Interviewer: What is the target?

Designer: An archaeal protein of the MoaD/ThiS family, or possibly one domain of it. The binder is a nanobody.

Interviewer: The target sequence is: MVSIRLFAGFREKIGAEKIEVSVPVEIRLEDFIRRLGSDYPEIGALIEKSRATIAVNHEIVGMDQIISDSDEIALFPPVSGG

The starting nanobody, numbered sequentially along its chain, is: QVQLQESGGGLVQAGGSLRVSCAASGRTSTILSVAWFRQAPGKEREFLAAMSFFGSTEYGDSVRGRFTISRDYAKNSVDLQLDGLRPEDTAVYYCAASLLFGLLVDEDEYDYWGQGTQVTVSS

Modelled complex:
């Protein structure tokens, strides 16, 4: 299970600090996020609406990053007031 | 770092078409949102089109129905098809990219900008 930590308005809108998502094999971050938006439409819409930033293990990475069930994903507002 | 380079500008007669392209280099996999803007001499920069990570699009009112934004995943480029061109479309066309998710229509939301490509539409 990949953990997704939800911060600020994401936590409030979803009603949870964290959600768990099953990833049976390694997956590209791009494919994971598209799957997340499909399986959890409210999260997908929130990402679009809230100008979200995404991090893997506390680092902003490219969408070609491979992730697994040992990785932690965080969604939070923009860090630079943009 | 991300670097953007526009191409495809030129001179075209009114009613004609052009396709402008935006090539990205550097850490391109960090780009989540893309847009096209333009600026004519003496005018403010104008929003033309945006595409979100999820493929949603938005267009400025003056170009809706005439311009089409698209991604070419094979070439790793973002294109803007310019149809039904008019002399008032004459401007420098800029590609922009952001590390933010979202359908971003404000220029302040874009961190990376190309140098621009000139489009000139003759009457």
């Amino acid at each position: 299970m990949v953990s997704i930590r939800l911060f600020a308005g994401f936590r409030e809108k979803i009603g949870a600090e964290k959600i768990e998502v099953s990833v049976p094999v390694e997956i590209r971050l791009e494919d994971f996020i598209r799957r997340l938006g499909s399986d959890y439409p409210e999260i997908g819409a929130l990402i679009e609406k809230s100008r979200a930033t995404i991090a893997v293990n506390h680092e902003i990475v490219g969408m070609d990053q491979i992730i697994s069930d040992s990785d932690e994903i965080a969604l939070f507002p923009p860090v630079s007031g943009g | 770092q991300v670097q953007l380079q526009e191409s495809g500008g030129g001179l075209v007669q009114a009613g004609g078409s052009l396709r402008v392209s935006c090539a990205a280099s550097g850490r391109t996999s960090t780009i989540l949102s893309v847009a096209w803007f333009r600026q004519a001499p003496g005018k403010e920069r104008e929003f033309l089109a945006a595409m979100s990570f999820f493929g949603s699009t938005e267009y400025g009112d003056s170009v809706r129905g005439r311009f089409t934004i698209s991604r070419d995943y094979a070439k790793n480029s973002v294109d803007l098809q310019l149809d039904g061109l008019r002399p008032e479309d004459t401007a420098v066309y800029y590609c922009a990219a952001s590390l933010l998710f979202g359908l971003l229509v404000d220029e302040d939301e874009y961190d990376y900008w190309g140098q621009g490509t000139q489009v000139t539409v003759s009457s």

Where does it sit?

Designer: Its three CDR loops face two helical stretches, a strand and nearby loops, a surface mixing hydrophobic and charged residues. All structures and outcomes here are predictions, with no measured affinity behind them. Each step changes the binder and is compared with the reference, the best design so far.

Interviewer: We begin with S29->G + F54->L. In CDR1, S29 touches target G62 and hydrogen-bonds to D64 and the M63 backbone. In CDR2, F54 rests against target I33, I47 and E48.

Designer: Computed binding goes down, and the binder cannot be placed reliably. Losing either the hydroxyl or the ring could be responsible. The start remains the reference.

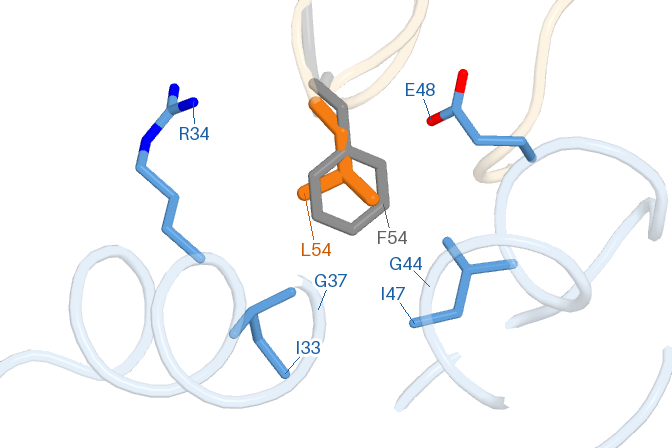
F54->L near target I33, I47 and E48, with the old side chain gray, the new one orange and target residues blue. Only one of the repeated predictions is pictured each time, with dashes for its possible hydrogen bonds; the description keeps to bonds found in a majority of the models.

Interviewer: What about F101->L + E109->D, in CDR3? F101 contacts target I33, I47, A52 and I54, with a backbone hydrogen bond to A52. E109 forms a salt bridge with target R51.

Designer: Predicted affinity is higher, and both substitutions enter the reference. L101 keeps those contacts except I33, while D109 retains the bridge and also lies against R51. Leucine may fit the hydrophobic patch more easily, or the shorter acid may hold R51 closer; the two cannot be separated.

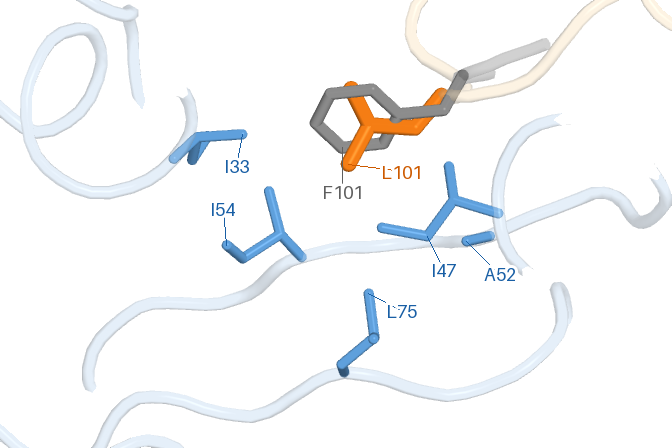
F101->L among target I33, I47, A52 and I54.

Interviewer: Next is F53->L + G102->Y. In CDR2, F53 lies against target E30, I33, R34 and M63, its backbone bonding to R34. In CDR3, G102 only grazes target I47, E48 and S50.

Designer: The pair is predicted to destabilize the complex greatly, and no dependable arrangement emerges. Leucine may cover too little surface, and tyrosine may lack room where glycine sat.

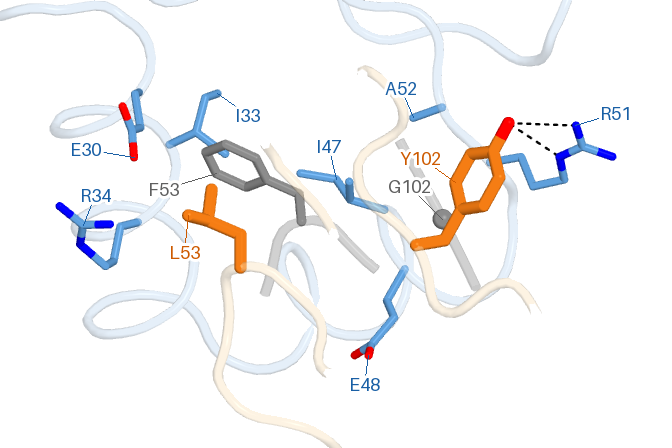
F53->L + G102->Y with target E30, I33, R34, I47 and E48.

Interviewer: And L101->V alone? The leucine touches target I47, A52 and I54 and bonds to the A52 backbone.

Designer: It is inferior by the score. Valine keeps the same partners, though binder F53 loses its backbone bond to target R34. The shorter, beta-branched side chain probably fills the patch less well.

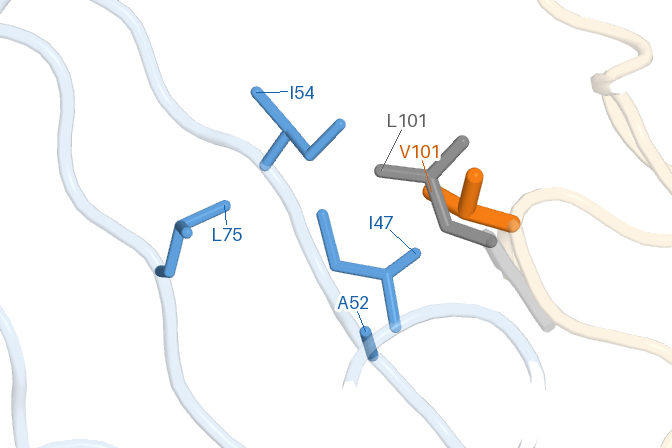
L101->V beside target I47, A52 and I54.

Interviewer: How does L103->F fare? This CDR3 leucine makes a backbone-to-backbone hydrogen bond with target E48.

Designer: Computed binding drops sharply. The bond survives, and binder L101 even reaches target I33, so the contacts don't explain the loss.

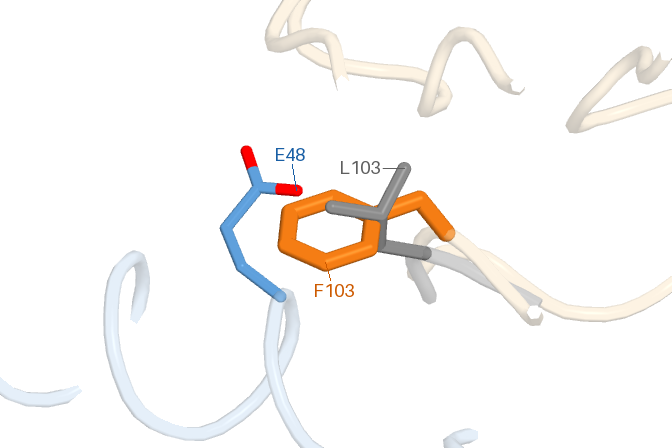
L103->F next to target E48.

Interviewer: Now G102->R, at the glycine that brushes target I47, E48 and S50.

Designer: Predicted affinity is much lower, with no trustworthy placement of the binder. As this substitution stands alone, it suggests that the loop needs glycine's small size or backbone freedom, which would also fit the tyrosine result.

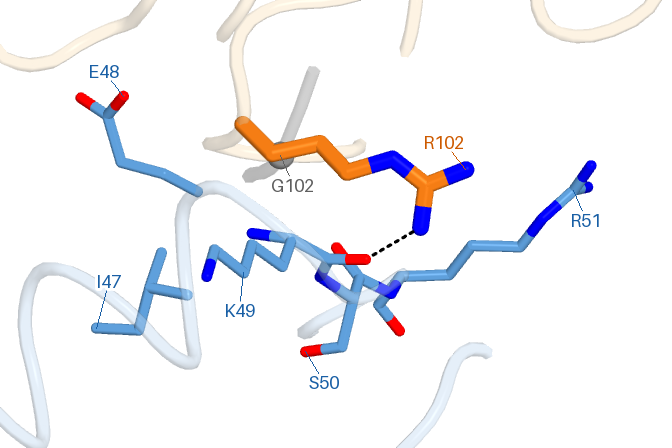
G102->R near target I47, E48, S50 and R51.

Interviewer: What happens with F53->L + S56->R? F53 spans target E30, I33, R34 and M63, and S56, also in CDR2, hydrogen-bonds to target E48.

Designer: The variant is far inferior by the score. R56 forms a salt bridge with E48, but L53 keeps only the I33 contact and the backbone bond to R34. Lost ring coverage is a plausible cause, though the arginine may contribute.

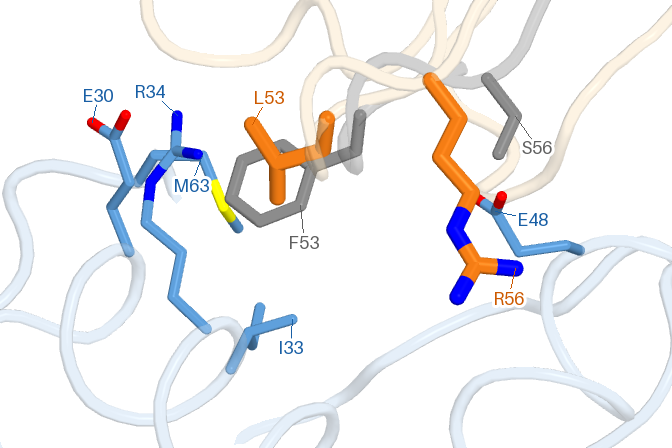
F53->L + S56->R with target E30, I33, R34, E48 and M63.

Interviewer: Take S29->N. The serine meets target G62 and bonds to D64 and the M63 backbone.

Designer: Computed binding goes down. Asparagine preserves all three interactions. Elsewhere, binder L101 gains target I33 and binder L104 loses target R51, which leaves no clear explanation.

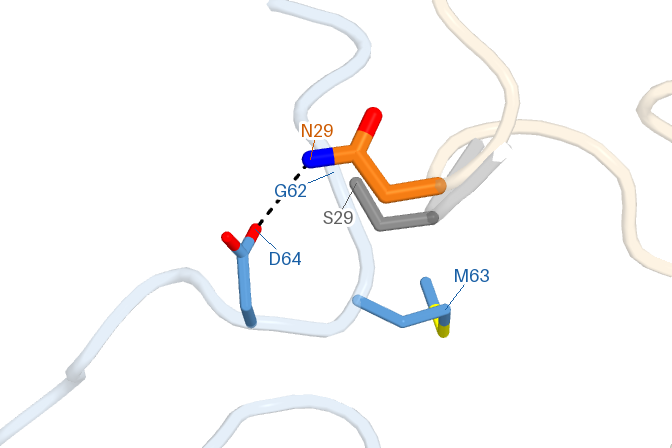
S29->N alongside target G62, M63 and D64.

Interviewer: And L103->Y, where the leucine's backbone bonds to target E48?

Designer: That is predicted to destabilize the complex. The bond remains, but binder L104 again leaves target R51. Neither aromatic residue adds a contact at 103, and a ring may disturb the loop's shape.

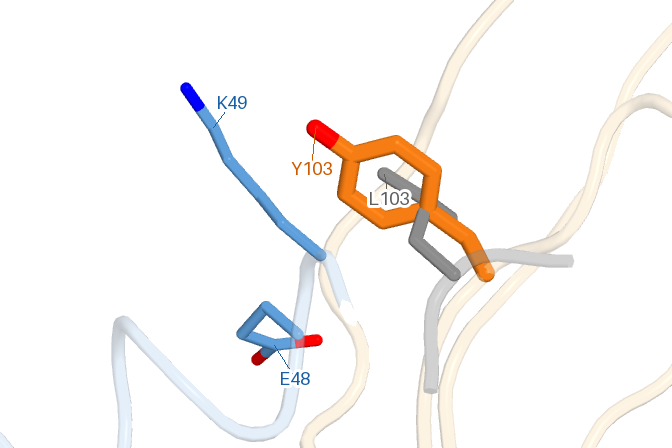
L103->Y near target E48 and K49.

Interviewer: Then comes L32->R in CDR1, where leucine touches only target M63.

Designer: Computed binding goes up, and R32 joins the reference. It keeps M63 and hydrogen-bonds to target T53 and the backbones of I54 and V61. Arginine's long chain and several donors probably reach polar groups that leucine cannot use. CDR3 shifts too: L99 gains a backbone bond to target T53 and contact with I60, while L100 gains target A52. Binder L101 loses side-chain contact with A52, and L104 with R51.

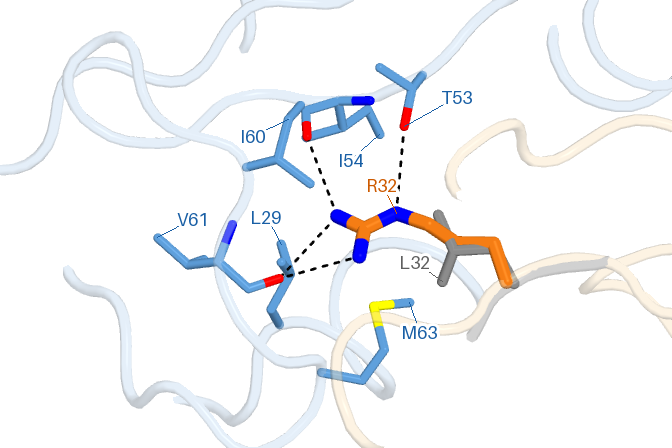
L32->R with target T53, I54, V61 and M63.

Interviewer: What of T30->V + F54->Y? In CDR1, T30 skims target I60, V61 and G62. F54 now contacts target I33, G37, I47 and E48.

Designer: The pair is superior by the score and is carried forward. V30 stays peripheral, while Y54 keeps the ring's contacts and adds a hydrogen bond to the I33 backbone. That bond is an attractive explanation, but valine's share is unknown.

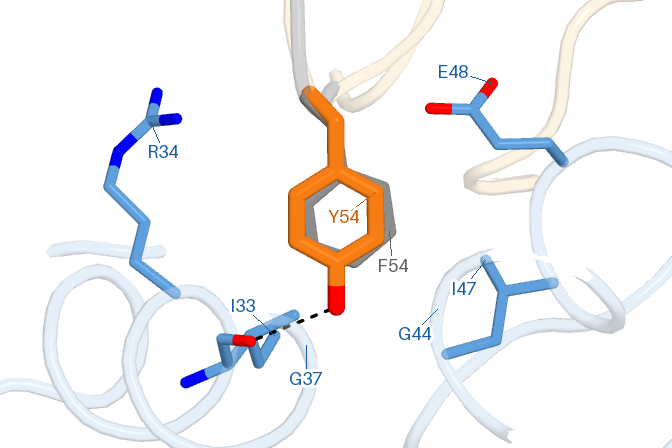
F54->Y among target I33, G37, I47 and E48.

Interviewer: Next, V30->T + S56->P. V30 is in faint contact with target I60, V61 and G62, and S56 bonds to target E48.

Designer: Predicted affinity falls steeply, and the binder's position becomes uncertain. Earlier references carried T30, so proline is the likelier cause: it removes the hydroxyl and constrains the CDR2 backbone.

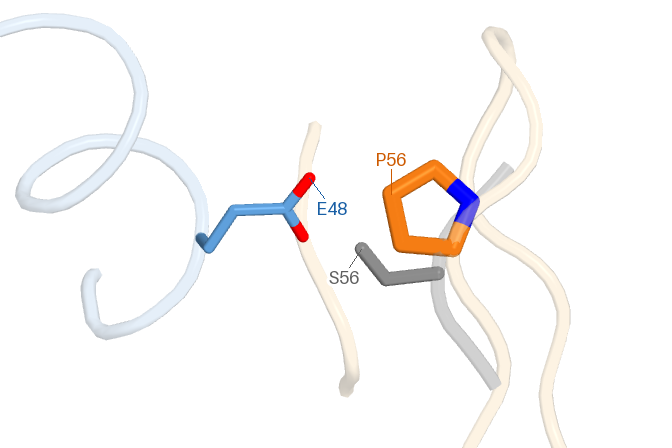
S56->P near target E48, with the variant laid onto the earlier design's pose.

Interviewer: How about F53->Y + Y54->T? F53 covers target E30, I33, R34 and M63. Y54 touches target I33, G37, I47 and E48 and bonds to the I33 backbone.

Designer: These are predicted to destabilize the complex severely. Y53 lies against I33 and I47, T54 bonds to E48, and both make backbone bonds to R34. Binder S56 loses target E48, and binder L100 loses target A52. The new polar contacts apparently cannot replace the original arrangement of two rings.

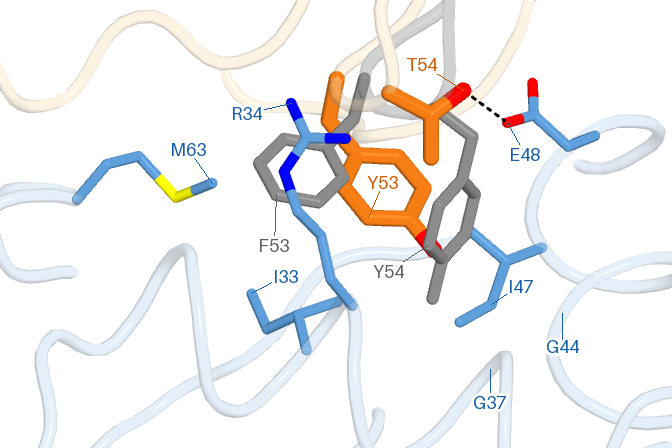
F53->Y + Y54->T with target I33, R34, I47, E48 and M63.

Interviewer: Consider V30->S + L100->D. V30 sits at the fringe near target I60, V61 and G62, while L100, in CDR3, leans on target R51 and A52.

Designer: Computed binding goes far down. D100 keeps both partners and adds a salt bridge to R51, and S30 just brushes target M63. However, binder R32 loses its bond to the target I54 backbone, binder S29 loses target G62, and binder L101 loses target T53. Those losses may outweigh the charge pair.

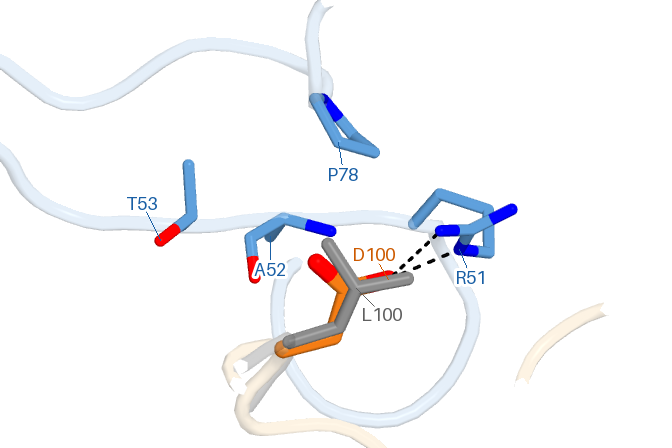
L100->D beside target R51, A52 and T53.

Interviewer: And Y54->V + L101->N? Y54 bonds to target I33 and touches G37, I47 and E48. L101 now contacts target I33, I47, T53 and I54 and bonds to the A52 backbone.

Designer: The result is greatly inferior by the score, with no credible docked position. Both substitutions withdraw hydrophobic surface from target I33 and I47, a likely reason.

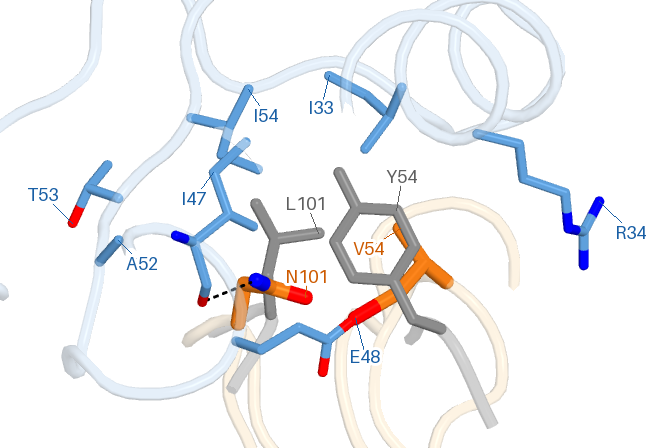
L101->N + Y54->V around target I33, I47, A52 and I54.

Interviewer: What does R32->H + D109->S do? R32 bonds to target T53, I54 and V61 and touches M63. D109 pairs with target R51.

Designer: Predicted affinity is far lower. H32 retains only M63, and S109 replaces the salt bridge with a hydrogen bond. Binder F53 regains its bond to target R34, but L100 loses target A52 and L101 loses target I33 and I54. Histidine seems too short for arginine's network, though the lost charge at 109 may also matter.

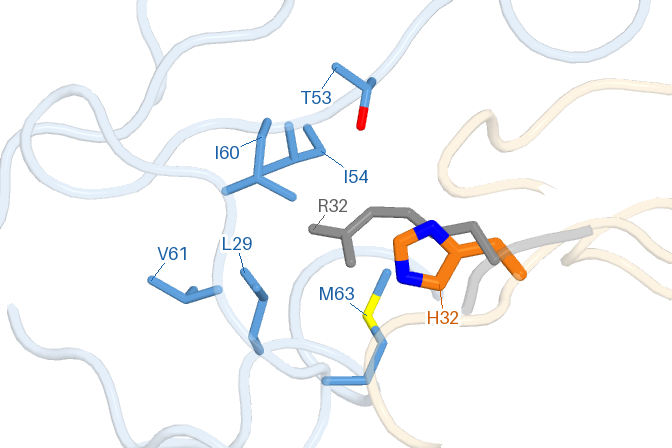
R32->H with target T53, I54, V61 and M63.

Interviewer: Now S29->Q + L99->V. S29 contacts target G62 and bonds to M63 and D64. L99 touches target I60 and makes a backbone bond to T53.

Designer: Computed binding is essentially unchanged, and the reference stays. Q29 trades the D64 hydrogen bond for simple contact, keeping the rest, and V99 preserves both interactions. The backbone bonds may matter most here, unless opposing effects cancel.

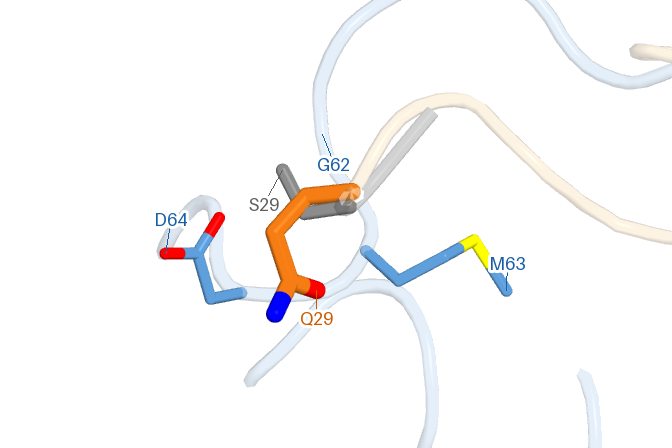
S29->Q alongside target G62, M63 and D64.

Interviewer: And S52->N + L101->F? In CDR2, S52 bonds to target E48. L101 touches target I33, I47, T53 and I54 and bonds to the A52 backbone.

Designer: The pair is inferior by the score. N52 loses the hydrogen bond and hardly meets E48. F101 keeps leucine's contacts and adds target M63, but binder Y54 no longer rests against target I33 and G37. Crowding by the ring, the lost bond, or both could explain it.

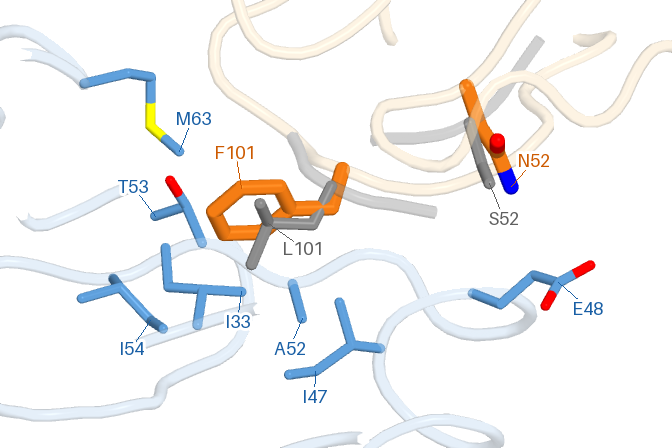
L101->F + S52->N with target I33, I47, E48, A52 and M63.

Interviewer: Which design is best overall?

Designer: The one carrying T30->V + L32->R + F54->Y + F101->L + E109->D. Its predicted affinity is far higher than the start's, and its interface is modelled with confidence.

Its sequence is: QVQLQESGGGLVQAGGSLRVSCAASGRTSVIRSVAWFRQAPGKEREFLAAMSFYGSTEYGDSVRGRFTISRDYAKNSVDLQLDGLRPEDTAVYYCAASLLLGLLVDEDDYDYWGQGTQVTVSS

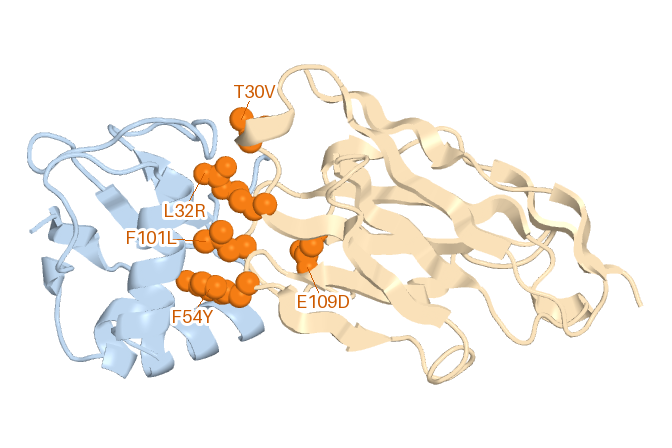
The whole final complex, with the target pale blue, the binder pale orange and side chains that differ from the start as orange spheres.

Interviewer: So what does this target want from a binder?

Designer: The predictions favor hydrophobic cover around target I33, I47 and I54, supplied by binder F53, Y54 and L101, with the tyrosine also bonding to the target backbone. Binder R32 has the clearest individual support among the added residues, reaching target T53, I54 and V61. Small hydroxyls at binder 52 and 56 suit target E48, while an acid at 109 and leucine at 100 suit target R51. Backbone bonds from binder 29, 99, 101 and 103 complete the interface.

They disfavor large side chains at binder 102, aromatics at 103, valine at 101 and asparagine at 29. Less certainly, since those substitutions come in pairs, they argue against removing the rings at 53 and 54, placing proline at 56, or adding a salt bridge at the expense of the surrounding fit.